# Design review: an antibody Fv against a helix-turn-helix regulator

The target was a helix-turn-helix transcriptional regulator from Burkholderiaceae.

Target sequence: MLLRKAFGLSVSSERKARNLTQAELAELANVHLSALSALERGLRPANMDTMETVSKALGVPLSILFRRAEDLLETNPSR

Starting Fv, with heavy (HC) and light (LC) chains each numbered sequentially: VH: DVQLKQSGSSLVQPSQSLSVTCTVSGFSLTSYYFHWVRQSPGKGLEWLGVILKQGFTKYNAAFISRLSITKDNSKSQVFFKMNSLQARDTAIYYCARDDGSTISPLILHYWGQGTSVTVSS VL: DIQVTQTPSSLSASLGGKVTITCKTSQDFYNHVAWYQHKPGKGPRLLIHYGNNLEPGIPSRFSGSGSGRDYSFSISNLEPEDIATYYCLQAGPYKTFGGGTKLEIK

The two are predicted to dock like this:
């Protein structure tokens, strides 16, 4: 599993735990819905500014989102 | 100059509806979210719901079946409606601006003056 | 749903003393916890946001601390104006208040 996929899953998990749709989180983070969808699916690299705004909109520190992503990589290793 | 001005106090009969209008000034309604919070003698402060910038709403699960928050950006007004009021709904109802523009949903600096609602027999 | 447990529900203390109120959340909100003062006939007043950030114009005798699921709020050098009900708030996208703490000064 690539890191961007694991990060996207971490974001998706925290969003769902907060009972937020992608459209609602996109508004909270001031990003386009298509950009959030691509981020959660790991389809393209996200820039650090987008990661920061999504982190703040969720109320989850970016370090914690990455820690959870790294935990996923440890249980689903590839390359 | 940021102001939130609520409609006046109400006396409501059991099973009837409450409507409260929050009129804002000093800023654009489209730039912020708005929360409704009530204070009751038995439960203190309770969060009721929020309307987001684009009009998405989220409600406290205990109220979702009887609560509606809407807004009119052209009139700078947020509307609160709650149906089927009972004695336990006697409270002061507040609108509040959330400064969560992307980074700070923690800050409810600006509150309306409150609307006292009494549900009588 | 998110549960916020605030203790004690009331307390009484002497002028010049110190009190501490605790707030426990059912989930980790990563310091997205705020503290409000509420007096009869007035709207709630934000004292502290993000766990420990004192709002402008609030005296430094008010303080907050904590992390994870456990947060504390303290008032030192108690003054008569501090008679109020105090609430913690989980201040994520959805707001959940604690049950409140009535403070009396004897």
């Amino acid at each position: 599993m690539l890191l961007r996929k694991a990060f996207g899953l971490s974001v998706s998990s925290e969003r769902k735990a907060r009972n937020l749709t992608q459209a609602e989180l996109a508004e909270l983070a001031n990003v386009h819905l298509s950009a959030l969808s691509a981020l959660e699916r790991g389809l393209r690299p996200a820039n650090m500014d987008t990661m920061e705004t999504v982190s703040k909109a969720l109320g989850v520190p970016l370090s914690i989102l990455f820690r959870r992503a790294e935990d996923l990589l440890e249980t689903n290793p590839s390359r | 100059d940021v102001q939130l001005k609520q409609s006046g106090s109400s006396l409501v009969q059991p099973s009837q509806s409450l409507s409260v209008t929050c009129t804002v000034s000093g800023f654009s309604l489209t730039s912020y979210y708005f929360h409704w919070v009530r204070q009751s003698p038995g439960k203190g402060l309770e969060w009721l719901g929020v309307i987001l910038k684009q009009g998405f709403t989220k409600y406290n699960a205990a109220f979702i079946s009887r609560l509606s928050i809407t807004k009119d950006n052209s009139k700078s007004q947020v509307f609160f409606k709650m149906n089927s009021l009972q004695a336990r709904d006697t409270a002061i109802y507040y609108c509040a601006r959330d400064d969560g523009s992307t980074i700070s949903p923690l800050i409810l600096h600006y509150w309306g003056q409150g609307t006292s609602v009494t549900v009588s027999s | 749903d998110i549960q916020v447990t605030q203790t004690p529900s009331s307390l009484s203390a002497s002028l010049g003393g110190k009190v501490t109120i605790t707030c426990k959340t059912s989930q980790d909100f990563y310091n997205h916890v705020a503290w409000y003062q509420h007096k009869p006939g007035k709207g709630p007043r934000l004292l502290i946001h993000y766990g420990n950030n004192l709002e402008p114009g609030i005296p430094s005798r008010f303080s907050g601390s904590g992390s994870g699921r456990d947060y504390s709020f303290s008032i030192s050098n108690l003054e008569p104006e501090d008679i109020a009900t105090y609430y913690c708030l989980q201040a994520g996208p959805y707001k959940t208040f604690g049950g409140g703490t009535k403070l009396e000064i004897k």

All structures and binding outcomes were predicted by computation, and none was measured.

## The light chain and the surface around target Leu28

The first candidate carried LC E55Q, at a CDR-L2 glutamate with no lasting target contact. Set against the starting design, it was predicted to be an equivalent binder. The glutamine made no stable contact either, so the charge probably mattered little here. The starting Fv remained the working design.

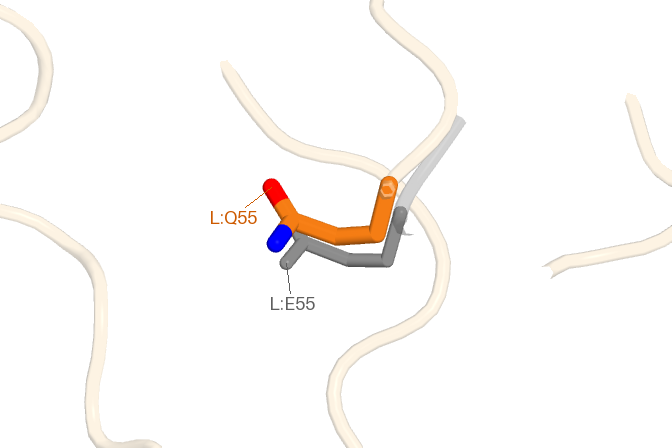
LC E55Q is shown with the old side chain gray and the new one orange; target residues, blue in close-ups, are too distant to appear. Here and below, any dashes link polar atoms that lie close in one sampled model; only those that persist from model to model count as bonds in the text.

The next candidate combined HC Y33E, HC K58E and LC Y30I. HC Tyr33 had rested on target Leu28, while HC Lys58 had formed a salt bridge with target Glu24 and a hydrogen bond to the Asn19 backbone. LC Tyr30 had covered target Val60, Pro61 and Ile64 and hydrogen-bonded to Arg68. The mutations made predicted binding far worse and were dropped. No reliable complex emerged, but repulsion from target Glu24, a charge beside Leu28 and loss of the bond to Arg68 were all plausible causes.

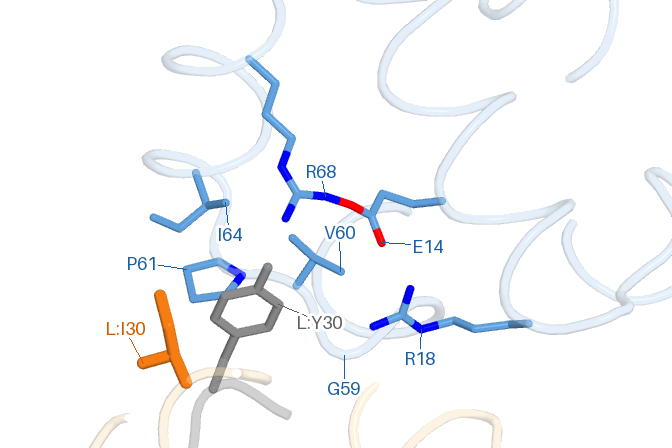
LC Y30I is overlaid on the earlier pose near target Val60, Pro61, Ile64 and Arg68.

HC Y33F came with HC I103P and LC G92Q. HC Tyr33 had contacted target Leu28, HC Ile103 in CDR-H3 had grazed target Lys56, and LC Gly92 in CDR-L3 had lacked a stable partner. With these introduced, binding was predicted to improve, and the candidate became the working design. HC Phe33 lay against target Glu27 and Leu28, HC Pro103 met target Leu28 and Ala57, and LC Gln92 hydrogen-bonded to the target Gly59 backbone. A more nonpolar enclosure for the target leucine may have helped, although no mutation was isolated.

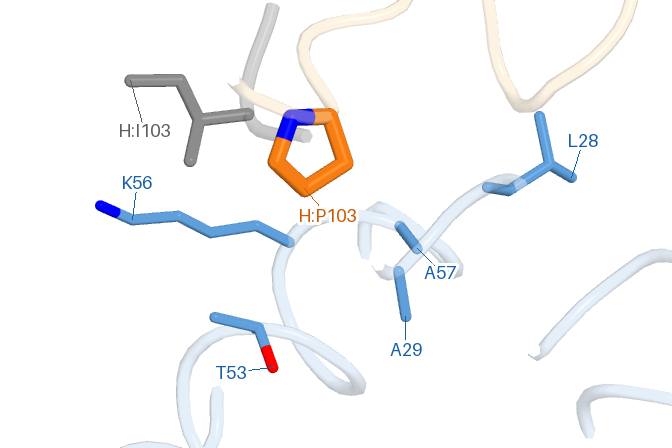
HC I103P is shown with target Leu28, Lys56 and Ala57.

The reversion HC F33Y was paired with LC H32Q. The phenylalanine had touched target Glu27 and Leu28, and the histidine target Gly59. The computed result was a loss in affinity, and neither was kept. The new residues retained those contacts and added hydrogen bonds to the backbones of target Glu27 and Gly59, respectively. These bonds perhaps failed to repay the cost of stripping water from polar groups.

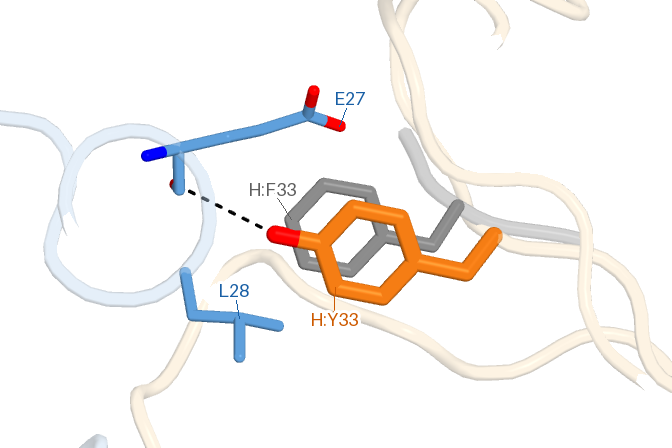
HC F33Y is shown beside target Glu27 and Leu28.

## CDR-H2 and the target's acidic helix

Another candidate joined HC K53R, LC Q92S and LC Y94I. HC Lys53 had bonded through its backbone to target Glu27, LC Gln92 had bonded to target Gly59, and LC Tyr94 had skimmed target Arg18, Asn19 and Leu20. The set was expected to leave binding as it was and was not adopted. HC Arg53 bonded to the target Glu27 backbone. LC Ser92 lost contact, but LC His32 took over the bond to target Gly59, possibly compensating.

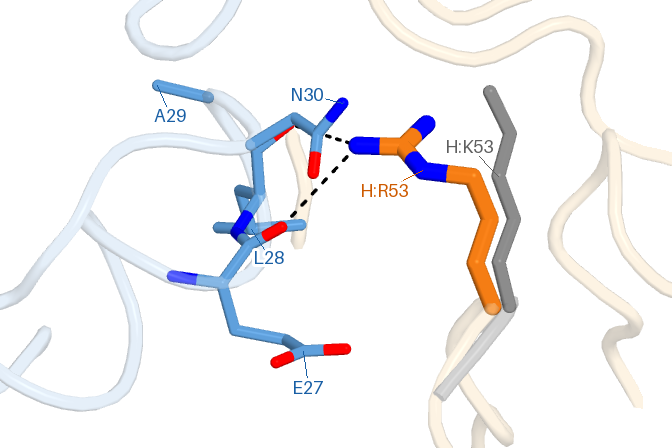
HC K53R is shown near target Glu27 and Asn30, with the old binder overlaid on the new pose.

HC K53R was then combined with LC H32Q, replacing residues that contacted target Glu27 and Gly59, respectively. Modelled engagement was preserved, and the working design stood. HC Arg53 added packing and a hydrogen bond at target Glu27. LC Gln32 gained a bond to target Gly59 as LC Gln92 lost one, and HC Pro103 left target Ala57, suggesting a roughly even trade.

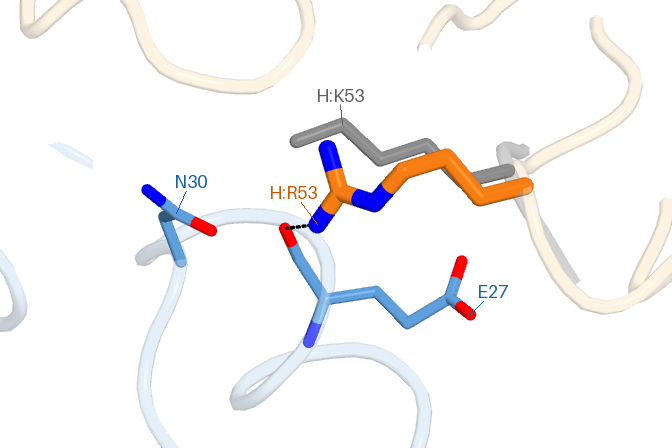
HC K53R is shown with target Glu27 and Asn30.

HC Q54H and HC K58Y replaced a glutamine that lay against target Glu27 and the lysine that linked target Asn19 and Glu24. Set against the working design, this candidate was predicted to be a far weaker binder and was discarded. Its placement was too uncertain to assign contacts. Tyrosine, like the earlier glutamate, could not supply the positive charge for a salt bridge, a likely cost, though the histidine may also have contributed.

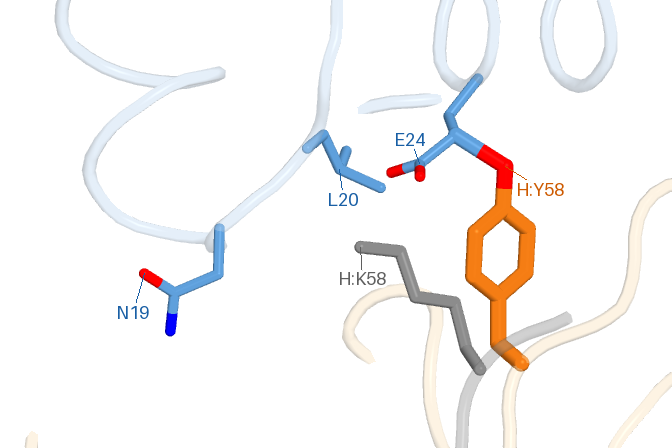
HC K58Y is shown with target Asn19, Leu20 and Glu24.

HC F33V, HC F56L and LC Y30L exchanged aromatic rings for aliphatic side chains. HC Phe33 had contacted target Glu27 and Leu28; HC Phe56, target Ala23, Glu24 and Glu27; and LC Tyr30, target Val60, Pro61, Ile64 and Arg68. Together they made the Fv bind far worse in the prediction, and none was retained. The complex could not be modelled reliably. The smaller side chains presumably left several patches poorly covered at once.

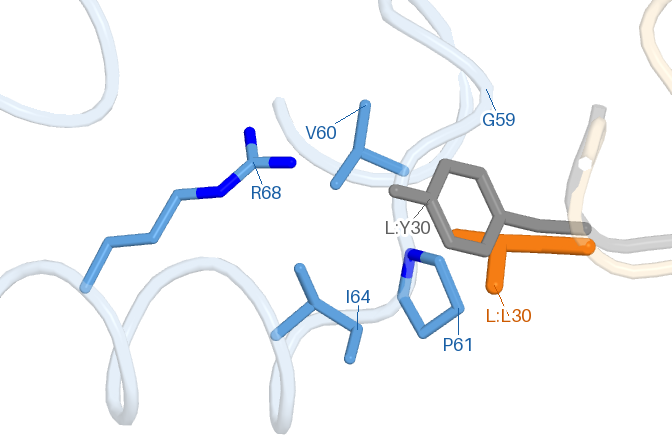
LC Y30L is overlaid on the earlier pose beside target Val60, Pro61, Ile64 and Arg68.

HC L52F was tried with HC K53R. The leucine had rested on target Glu24 and Glu27, and the lysine's backbone had bonded to Glu27. With both introduced, binding was predicted to improve, and both entered the working design. HC Phe52 also reached target Leu28, while HC Arg53 added a salt bridge, a hydrogen bond and packing at target Glu27. The earlier arginine candidates had shown neither this salt bridge nor a gain, so the larger ring may have helped directly or by positioning its neighbour.

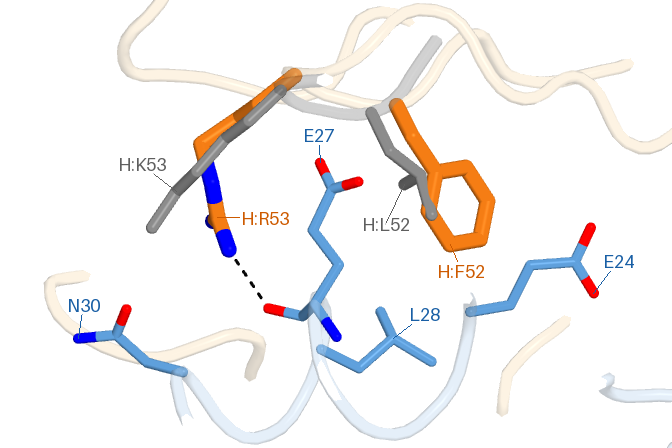
HC L52F and HC K53R are shown with target Glu24, Glu27, Leu28 and Asn30.

HC F56L alone replaced the ring lying over target Ala23 and Glu24. Computed affinity showed essentially no change, and the phenylalanine stayed. Leucine reached the same two residues, which apparently sufficed in this background.

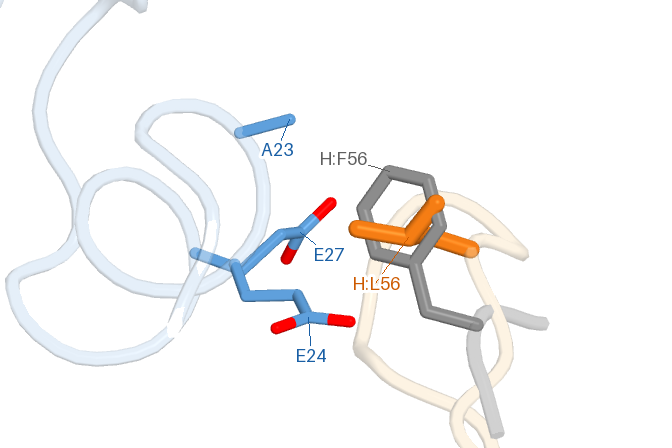
HC F56L is shown beside target Ala23, Glu24 and Glu27.

## CDR-L3 and the neighbouring loops

LC P93I changed a CDR-L3 proline that sat against target Arg18 and Leu20. It was expected to improve binding and was carried into the working design. The isoleucine contacted target Leu28 instead, and LC Tyr94 lost a bond to the target Asn19 backbone. Hydrophobic packing between the two branched side chains probably outweighed those losses.

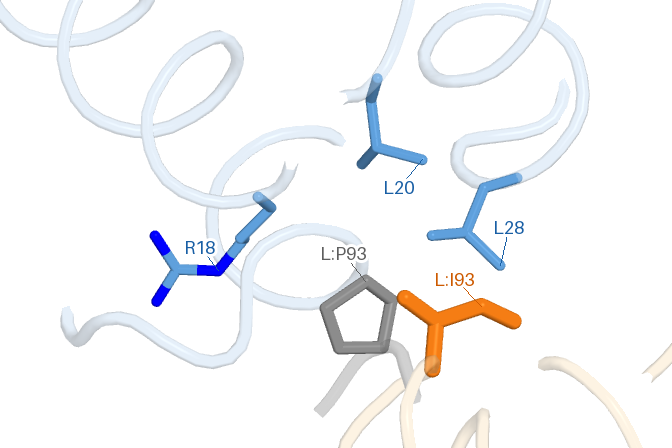
LC P93I is shown with target Arg18, Leu20 and Leu28.

HC F33H and HC R53Q altered the ring on target Glu27 and Leu28 and the arginine paired with Glu27. Modelled engagement was severely impaired, and the pair was rejected. The Fv shifted, leaving HC His33 only grazing target Leu28 and HC Gln53 without a stable partner, while HC Phe52 came away from both target glutamates. A more polar ring and the missing charge could each have loosened the hold on this helix.

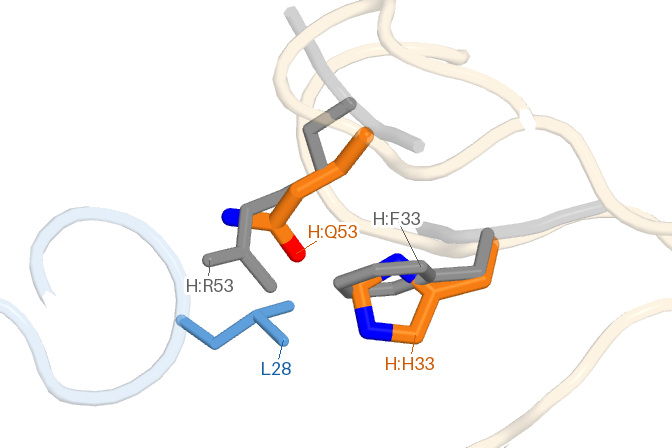
HC R53Q and HC F33H are shown near target Leu28, with the old binder overlaid on the new pose.

LC F29L, LC Y30N and LC Q92F came together. LC Phe29 had brushed target Gly59, and LC Gln92 by now only skimmed target Arg18, Leu58 and Gly59. LC Tyr30 still spanned target Val60, Pro61, Ile64 and Arg68. Against the working design, the candidate was a weaker predicted binder and was set aside. LC Leu29 had no stable contact, LC Phe92 lay on target Gly59, and LC Asn30 kept only target Pro61. Loss of the tyrosine's reach seemed the likeliest cause.

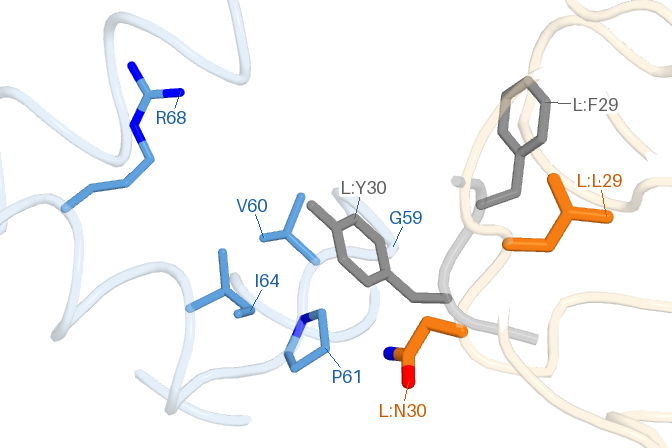
LC Y30N and LC F29L are shown with target Gly59, Val60, Pro61, Ile64 and Arg68.

HC F56N accompanied LC I93L and LC Y94W. HC Phe56 had covered target Ala23 and Glu24, LC Ile93 had touched target Leu28, and LC Tyr94 had bonded to the target Arg18 backbone. The mutations made modelled binding worse and were not kept. LC Leu93 still met target Leu28, but HC Asn56 scarcely reached target Glu24, and LC Trp94 leaned on target Arg18 without the bond. New contacts from HC Ser101 apparently did not compensate.

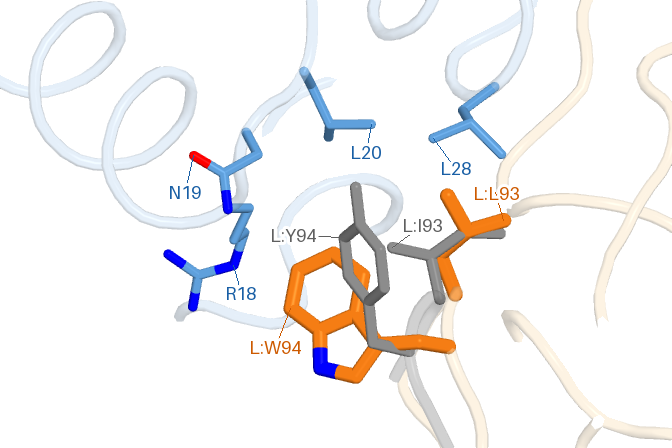
LC Y94W and LC I93L are shown with target Arg18, Asn19, Leu20 and Leu28.

LC F29M replaced the CDR-L1 ring that lightly touched target Gly59. With it introduced, binding was predicted to stay about the same, and the working design was unchanged. Methionine made the same glancing contact, suggesting a minor role for this position, although LC Tyr94 lost its bond to target Arg18.

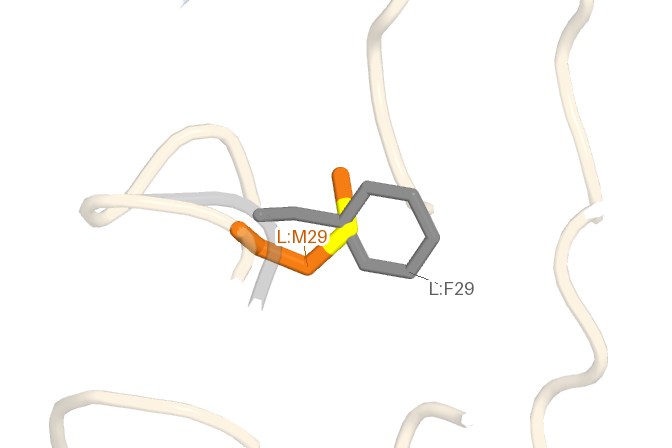
LC F29M is shown with no target residue near enough to draw.

HC F56L was tried again, now alongside LC Ile93, with the original ring still on target Ala23 and Glu24. The computed result was a loss in affinity, so the phenylalanine was retained. Leucine kept both contacts, and HC Ser101 gained others at target Leu28 and Ala57. The contacts did not explain why the outcome differed between backgrounds.

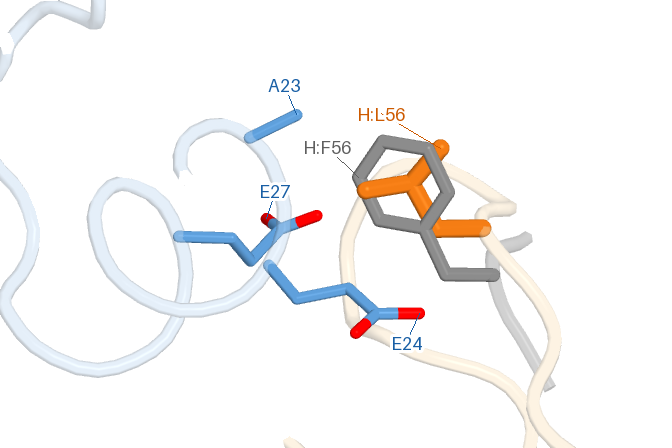
HC F56L is shown with target Ala23, Glu24 and Glu27.

## The whole interface

The best design carried HC Y33F, L52F, K53R and I103P with LC G92Q and P93I. It was predicted to bind far better than the starting Fv, with a confidently modelled interface.

Final sequence: VH: DVQLKQSGSSLVQPSQSLSVTCTVSGFSLTSYFFHWVRQSPGKGLEWLGVIFRQGFTKYNAAFISRLSITKDNSKSQVFFKMNSLQARDTAIYYCARDDGSTPSPLILHYWGQGTSVTVSS VL: DIQVTQTPSSLSASLGGKVTITCKTSQDFYNHVAWYQHKPGKGPRLLIHYGNNLEPGIPSRFSGSGSGRDYSFSISNLEPEDIATYYCLQAQIYKTFGGGTKLEIK

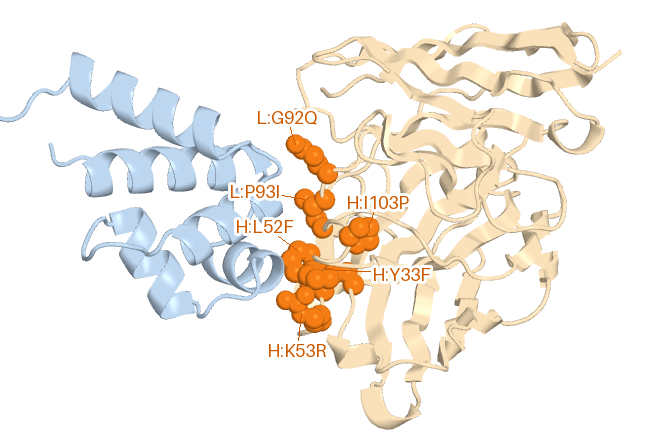
The final complex is shown with the target pale blue, the binder pale orange and the mutated side chains as orange spheres.

The predictions favored nonpolar side chains around target Leu28. Isoleucine at LC 93 was the only gain isolated to one mutation, while phenylalanine at HC 33 and proline at HC 103 arrived within a group. Along the acidic helix, they favored phenylalanine at HC 52 and HC 56, with HC Arg53 facing target Glu27 and HC Lys58 facing target Glu24. HC Gln54 stayed against target Glu27. On the light chain, they favored keeping Tyr30 across target Val60, Pro61 and Ile64, where it could also bond to Arg68.

The changes to avoid were polar residues at HC 33, removal of the positive charge at HC 53 or HC 58, and smaller side chains at LC 30 or HC 56. Most of those warnings came from combined mutations, and HC F56L showed that a mutation tolerated in one design could weaken predicted binding in the next.